The target was a DUF3850 domain-containing protein from Bacillota, possibly a single domain of it. Its site spanned several strands and adjoining loops, mixing charged, polar and aromatic side chains. The binder was a nanobody.

Target sequence: MLHNLKINKVFFTPVLEQIKTFEIRKNDRDFHKGDNVILNEWDDKNQQYTGRNVKVEILYITDYEQKDNYVVFSFKMI

Starting nanobody: EVQLVESGGRLVRTGGSLRLSCAASGFTNSNYDFGWFRQAPGKEREVVAAILAVNNIPTHASFVKGRFTISRDNAKNTVYLQMNSLKPEDTAVYYCAAVRGPGDTSTFDYKYWGQGTQVTVSS

Folding the sequences together gives this model.
Amino acid sequence: MLHNLKINKVFFTPVLEQIKTFEIRKNDRDFHKGDNVILNEWDDKNQQYTGRNVKVEILYITDYEQKDNYVVFSFKMI
Amino acid sequence: EVQLVESGGRLVRTGGSLRLSCAASGFTNSNYDFGWFRQAPGKEREVVAAILAVNNIPTHASFVKGRFTISRDNAKNTVYLQMNSLKPEDTAVYYCAAVRGPGDTSTFDYKYWGQGTQVTVSS
């Protein structure tokens, strides 16, 4: 499955640098291990996409200690 | 002001096809993301499909299983949902929604909503 998501600019660079390897998201997309995600960088100050993105693969997912309908998933860049 | 108007919902038989349209107006630029959502009686509103302004890559909920396709025509400022192989379980009010800003395609991230169009699939 491929998911096409936005990510705020402040979180994008750490993901690109492979320091931030997880996301916390509302699970209205039915995320699963092995799914691919495109994270599209969004500039909230200028209210537009910057044109940068990264593609990642979900490696692990859990709802442990999360608010209802939220999950944390870890990923690797692909 | 941003306005979304859905059309195309009607009664169809199981296995039939239907195309929903969402006419969008009041935009000052093309940085809006769109989604189709549905709500059946007694159920929560759920995402069906989404398409982001930054790319032409549609995404669909897993229950769609290749039966529905979201698309957009930027020249007409219109978003479509092509629905094929319809099942009684697809009976719902279908909503077009739009958002500009951070977040994903969840119902809580969408700011602008249409009035909804009823799709009914008979056995």
């Amino acid at each position: 499955m491929l998911h096409n998501l936005k990510i705020n600019k402040v979180f994008f660079t750490p993901v690109l640098e492979q320091i931030k390897t997880f996301e916390i998201r509302k699970n209205d997309r039915d995320f699963h291990k092995g799914d691919n995600v495109i994270l599209n960088e969004w500039d909230d100050k200028n209210q537009q996409y910057t044109g940068r993105n990264v593609k990642v693969e979900i490696l692990y997912i859990t709802d442990y200690e999360q608010k209802d309908n939220y999950v944390v998933f870890s990923f690797k860049m692909i | 002001e941003v306005q979304l108007v859905e059309s195309g919902g009607r009664l169809v038989r199981t296995g039939g096809s239907l195309r929903l349209s969402c006419a969008a107006s009041g935009f000052t630029n093309s940085n809006y993301d769109f989604g189709w959502f549905r709500q059946a009686p007694g159920k929560e509103r759920e995402v069906v499909a989404a398409i982001l302004a930054v790319n032409n890559i549609p995404t669909h909920a897993s229950f769609v299983k290749g039966r529905f396709t979201i698309s957009r025509d930027n020249a007409k400022n219109t978003v479509y949902l092509q629905m094929n192989s319809l099942k009684p379980e697809d009976t719902a009010v279908y909503y077009c929604a739009a958002v500009r800003g951070p977040g994903d395609t969840s119902t809580f991230d969408y700011k602008y909503w249409g009035q909804g169009t009823q799709v009914t699939v008979s056995s």

All structures, gains and losses described here were computed rather than measured. Numbering is sequential along each chain and follows no antibody scheme. Each candidate was made by swapping binder residues in the template, the best design up to that point.

## Candidate 1

T59K+S106Q replaced T59, which touched target H3 and N4 and hydrogen-bonded to R29, and S106, which met target K26 and made a backbone hydrogen bond to D28. The pair was predicted to reduce affinity. No reliable pose emerged, but the longer side chains may have crowded the interface.

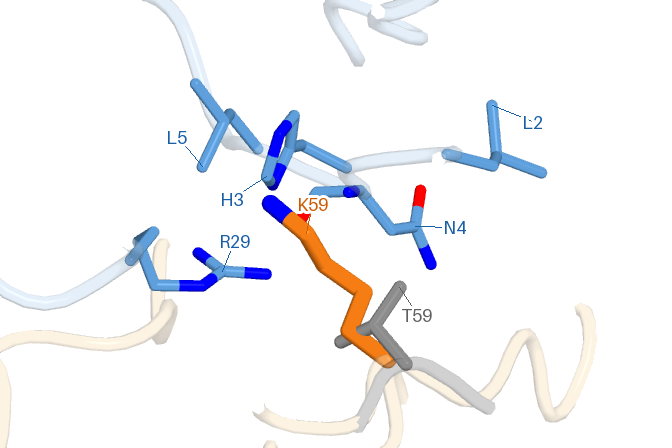
T59K is overlaid on the earlier pose near target H3, N4 and R29, with the old side chain gray, the new orange and target residues blue. Only one of the repeated predictions is pictured each time, with dashes for its possible hydrogen bonds; some don't hold up in repeat predictions, and the text doesn't count them.

## Candidate 2

L52S+I57L+S106D altered L52, which lay against target N4 and L5, and residues making backbone hydrogen bonds to target N4 and D28. Predicted binding strength shrank. The pose was uncertain, though serine plausibly sacrificed leucine's packing.

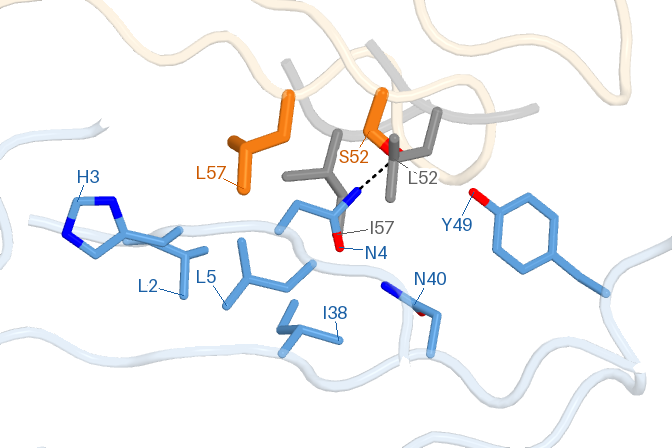
L52S and I57L appear beside target N4 and L5.

## Candidate 3

L52V+G101P shortened the same leucine and replaced CDR3's G101, whose backbone hydrogen-bonded to target K6. The computed outcome for target engagement was a loss. No dependable complex was obtained; proline, rigid and lacking an amide hydrogen, may have distorted the loop.

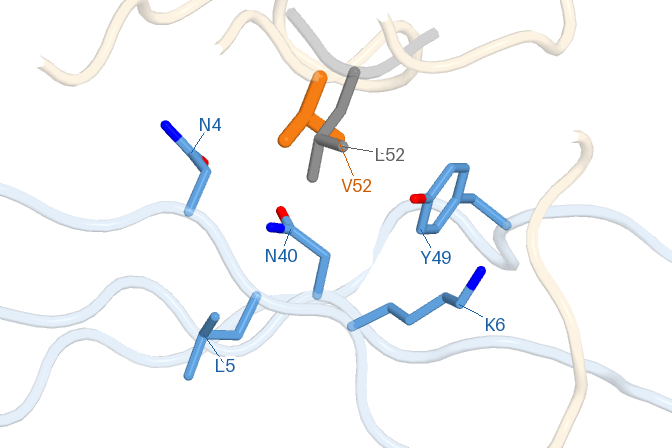
L52V appears near target N4, L5 and K6.

## Candidate 4

L52D+G101S put polar side chains at those same positions, facing target N4, L5 and K6. The prediction marked them as affinity-reducing. Contacts remained unresolved, but burying aspartate's charge could have been costly.

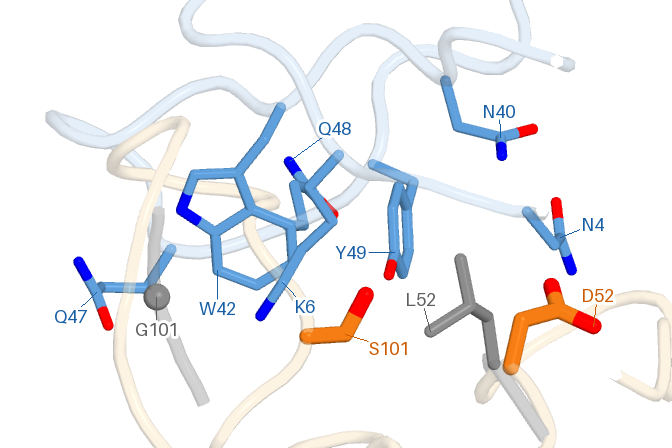
L52D and G101S are overlaid on the earlier pose near target N4, K6 and W42.

## Candidate 5

R100T+F108D changed CDR3, where R100 rested on target W42 and Q47, hydrogen-bonding to the latter's backbone, and F108 grazed target K26. Predicted binding strength grew, and this became the template.

D108 formed a salt bridge with target K26, while T100 only brushed target W42. Binder N31 gained packing on target W42 and binder T107 a backbone hydrogen bond to target D28, although T59 lost its bond to target R29. The new charge pair was a likely contributor, but neither swap was tested alone.

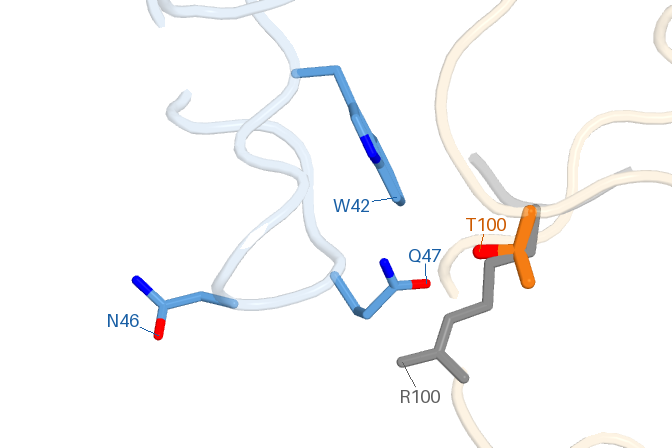
R100T appears beside target W42 and Q47.

## Candidate 6

T100E+G103S replaced residues in light contact with target W42 and K6, respectively. The modelled outcome was a large loss. The binder could not be placed reliably; glutamate may have been repelled by target D44, or serine may have strained the loop.

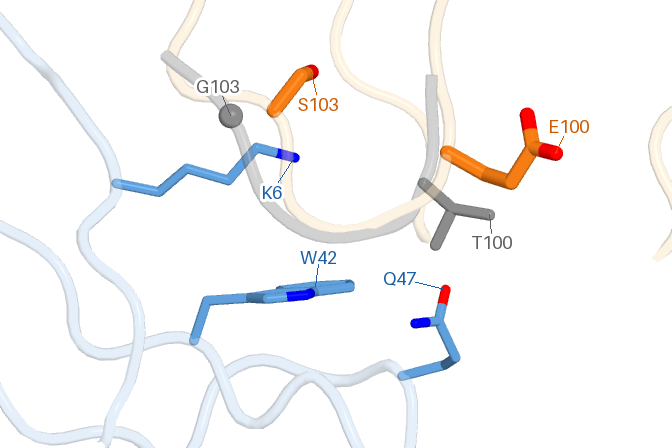
T100E and G103S appear with target K6, W42 and Q47.

## Candidate 7

L52F+T105F+T107E changed the leucine on target N4 and L5, along with T105, hydrogen-bonded to target R29, and T107, backbone-bonded to target D28. The set was predicted to reduce affinity.

F52 additionally reached target K6, F105 lay against target D28 and R29, and E107 found no lasting partner. Gains elsewhere included a salt bridge from binder D104 to target R29. These were perhaps outweighed by losing T105's hydrogen bond, binder S62's bond to target D30 and D108's bridge to target K26.

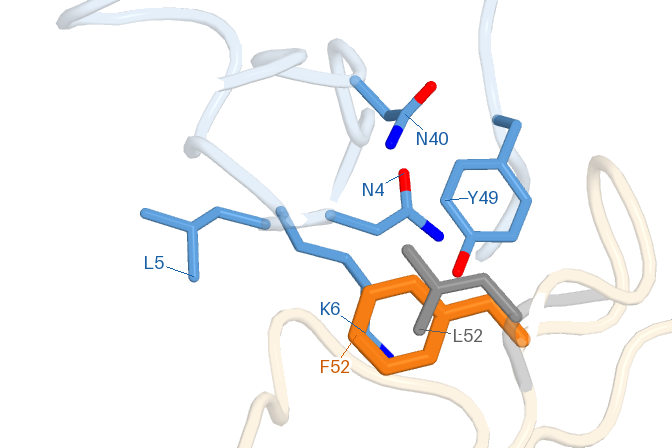
L52F appears with target N4, L5 and K6.

## Candidate 8

V54L+G101I enlarged CDR2's V54, seated against target N40 and Y49, and the glycine bonded to target K6. Predicted binding strength shrank sharply. No trustworthy pose resulted, possibly because branched isoleucine obstructed the backbone's approach.

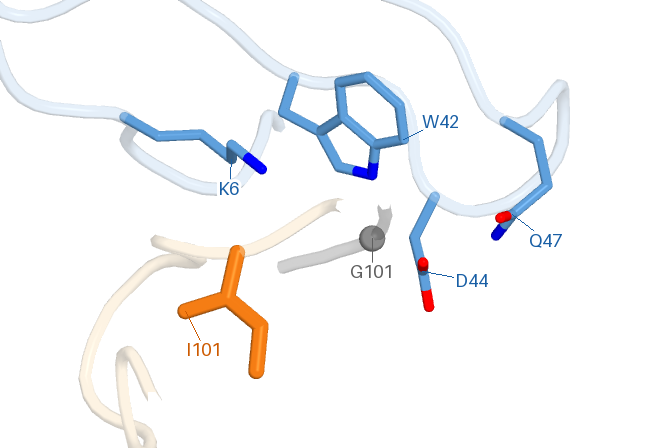
G101I is overlaid on the earlier pose near target K6 and W42.

## Candidate 9

A53F+N55S+P102N replaced an alanine skimming target Y49, an asparagine hydrogen-bonded to target N4 and a proline against target D44. The computed outcome was a large loss of engagement. With the geometry uncertain, added bulk, shorter polar reach and a looser loop all remained possible causes.

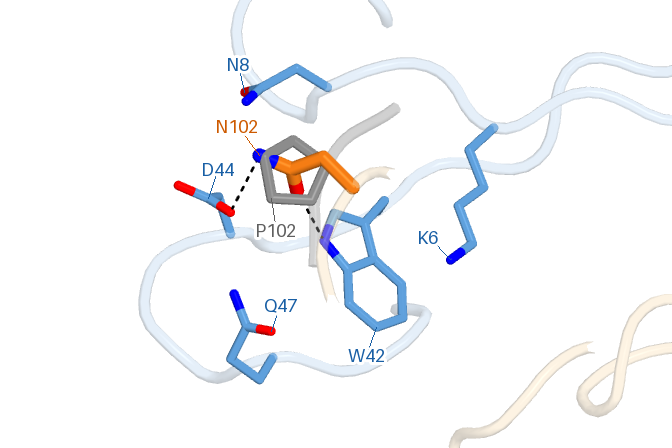
P102N appears near target N8, W42 and D44.

## Candidate 10

G101R+T105A altered the residues hydrogen-bonded to target K6 and R29. The prediction classed the pair as affinity-reducing. Its contacts could not be established, but alanine lacked threonine's hydroxyl, and arginine probably fitted poorly beside the target's lysine.

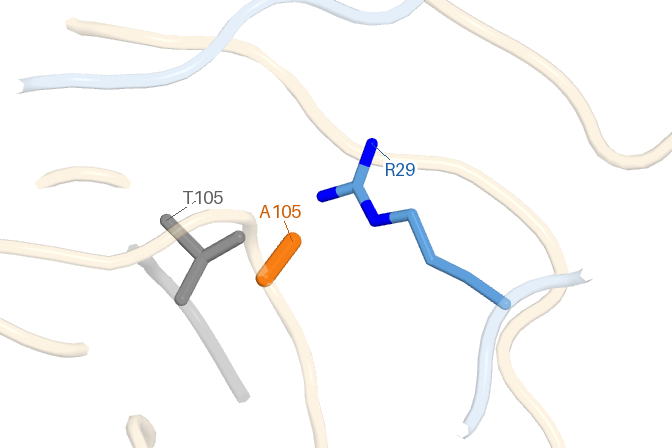
T105A appears beside target R29.

## Candidate 11

G103P+D108E changed the glycine grazing target K6 and the aspartate paired with target K26. Modelled binding strength shrank. P103 packed against target K6 and I7, but E108 held no steady contact, and binder T107 lost its bond to target D28. Keeping the charge did not preserve the salt bridge, perhaps because of glutamate's length or proline's effect on the loop.

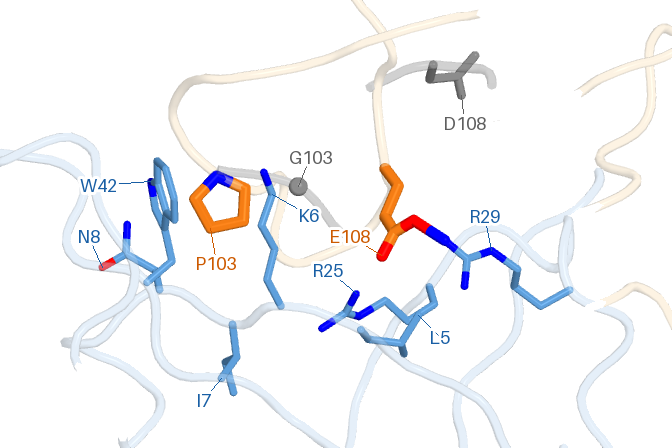
G103P and D108E appear with target K6, I7 and R25, the old binder overlaid on the new pose.

## Candidate 12

L52F+T100R+T107E replaced the leucine against target N4 and L5, the threonine brushing target W42 and the threonine backbone-bonded to target D28. The predicted outcome was an improvement, making this the template.

F52 spanned target N4, L5 and K6, R100 rested on target W42, and E107 had no stable partner. Binder D33 gained packing on target K6, and binder S62 traded its bond to target D30 for a backbone bond with D28. Candidate 7 had shared L52F+T107E, so the difference lay in restoring R100, keeping T105, or both.

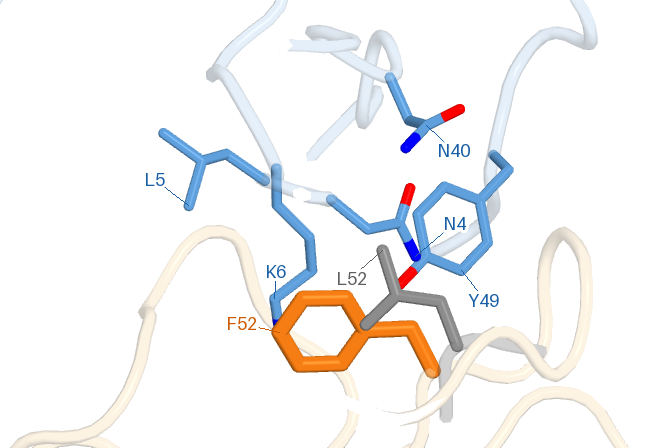
L52F is shown among target N4, L5, K6 and Y49.

## Candidate 13

N29I+R100K changed a CDR1 residue without steady target contact and the arginine on target W42. The pair was predicted to enhance affinity and became the template. I29 likewise made no lasting contact, and K100 still lay on the tryptophan, so the contacts did not explain the gain.

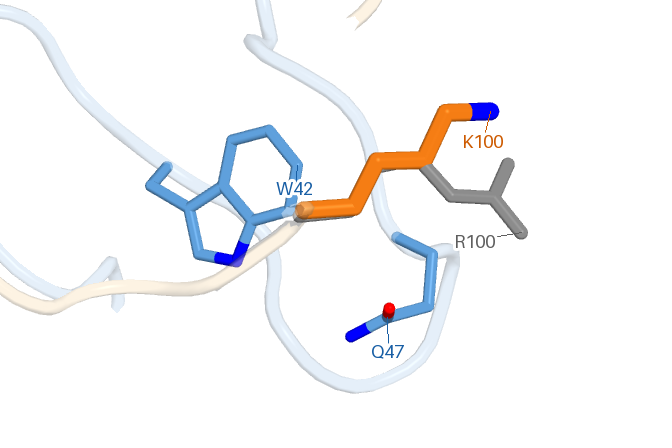
R100K appears beside target W42 and Q47.

## Candidate 14

N55Q+G101A+G103K lengthened the asparagine bonded to target N4 and replaced glycines that both now made backbone hydrogen bonds to target K6. Computed binding strength fell steeply. No convincing pose was found, consistent with a loop that had little room for added side chains.

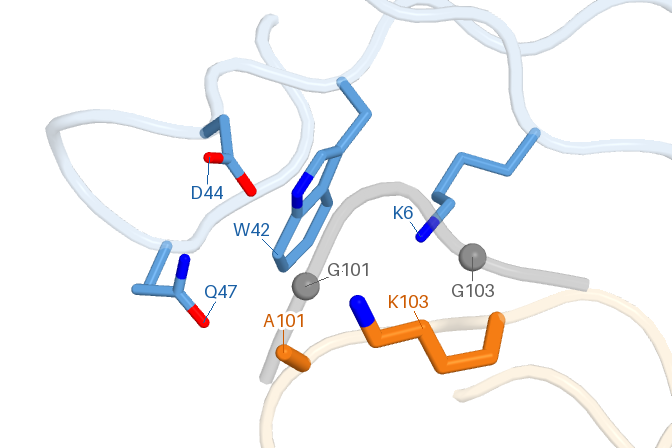
G101A and G103K appear near target K6, W42 and D44.

## Candidate 15

G103R+D104S replaced a glycine bonded to target K6 and the aspartate salt-bridged to target R25 and R29. The predicted outcome was a large loss. Although placement was uncertain, adding positive charge and removing negative charge probably suited this basic patch poorly.

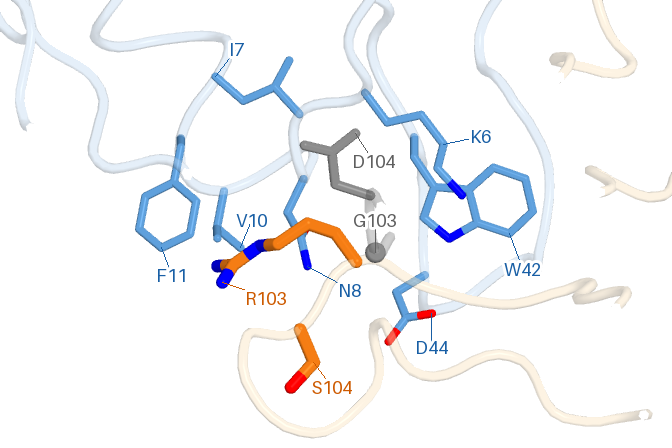
G103R and D104S are overlaid on the earlier pose near target K6, I7 and N8.

## Candidate 16

F52I+P102V changed F52, against target L5 and K6, and P102, against target N8, W42 and D44. The prediction was a strong reduction in affinity. The pose shifted: I52 met target N4, V102 met target K6, and binder D33 lost its salt bridge to that lysine. Either ring may have helped hold the binder in register.

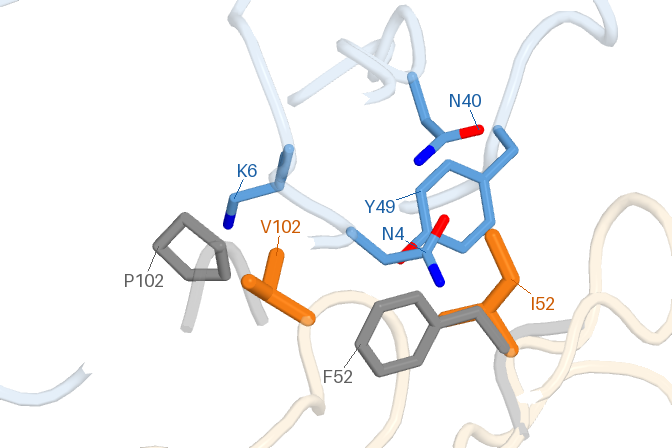
F52I and P102V appear near target N4 and K6, the old binder overlaid on the new pose.

## Candidate 17

V54L+N55F enlarged the valine on target N40 and Y49 and the asparagine bonded to target N4. Expected binding strength shrank greatly. The complex was poorly defined, but phenylalanine could not reproduce an amide's hydrogen bonding, and crowding was plausible.

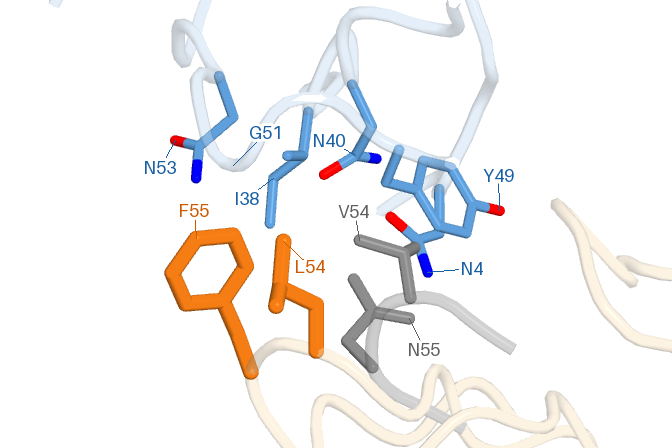
V54L and N55F appear with target N4, N40 and Y49.

## Candidate 18

I57L+K100E+T105S altered I57, packed against and backbone-bonded to target N4, K100 on target W42, and T105, hydrogen-bonded to target D28 and R29. The computed outcome was a large loss, with no reliable pose. As in candidate 6, glutamate at position 100 was a suspect, though again not isolated.

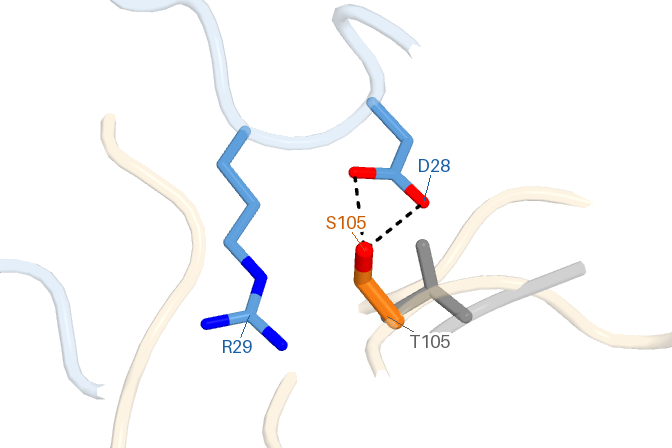
T105S appears beside target D28 and R29.

## Candidate 19

T59N+P102H replaced T59, which bonded to target N4's backbone and touched R29, and the proline against target N8, W42 and D44. The pair was predicted to reduce affinity greatly. Its binding geometry was unclear; histidine may have been too bulky for proline's niche.

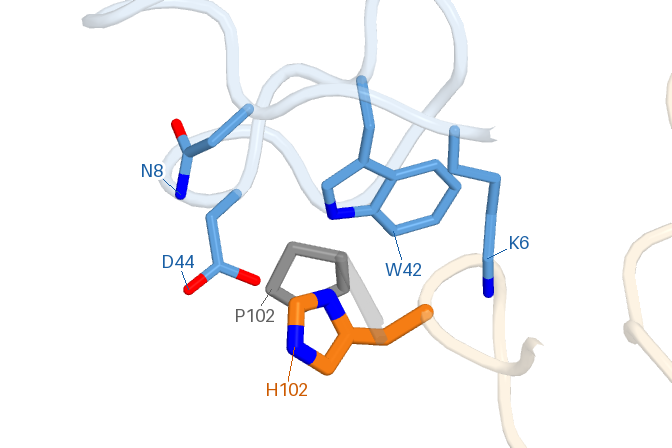
P102H is overlaid on the earlier pose near target N8, W42 and D44.

## What the predictions favored

Candidate 13 was the best design, with predicted binding far better than that of the start. It carried N29I+L52F+R100K+T107E+F108D, and its interface was modelled with confidence.

Final nanobody: EVQLVESGGRLVRTGGSLRLSCAASGFTISNYDFGWFRQAPGKEREVVAAIFAVNNIPTHASFVKGRFTISRDNAKNTVYLQMNSLKPEDTAVYYCAAVKGPGDTSEDDYKYWGQGTQVTVSS

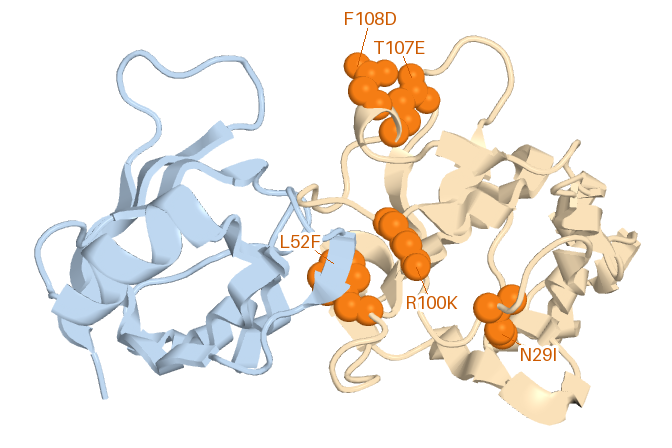
The final complex shows the target in pale blue and the binder in pale orange, with side chains differing from the start as orange spheres.

The predictions favored a close fit along the target strand from N4 to K6. Binder N55, I57 and T59 hydrogen-bonded to target N4, while acidic D33 and the backbones of G101 and G103 held target K6. Packing came from a large hydrophobic residue at binder position 52, ultimately phenylalanine, a compact valine at 54 against target N40 and Y49, and proline at 102. The best designs laid a long, basic side chain at 100 on target W42.

Around the target's charged stretch from R25 to D30, the predictions favored aspartate at binder position 104 for the arginines and threonine at 105 for hydrogen bonding, supported by framework V47 and S62. Aspartate at 108 accompanied a gain, although its bridge to target K26 was not among the final contacts.

Disfavored designs replaced the glycines or proline at 101 to 103, put smaller or polar residues at 52, enlarged 54, or placed glutamate at 100. Because swaps always came in combination, these were inferences, firmest where the same pattern recurred with different partners.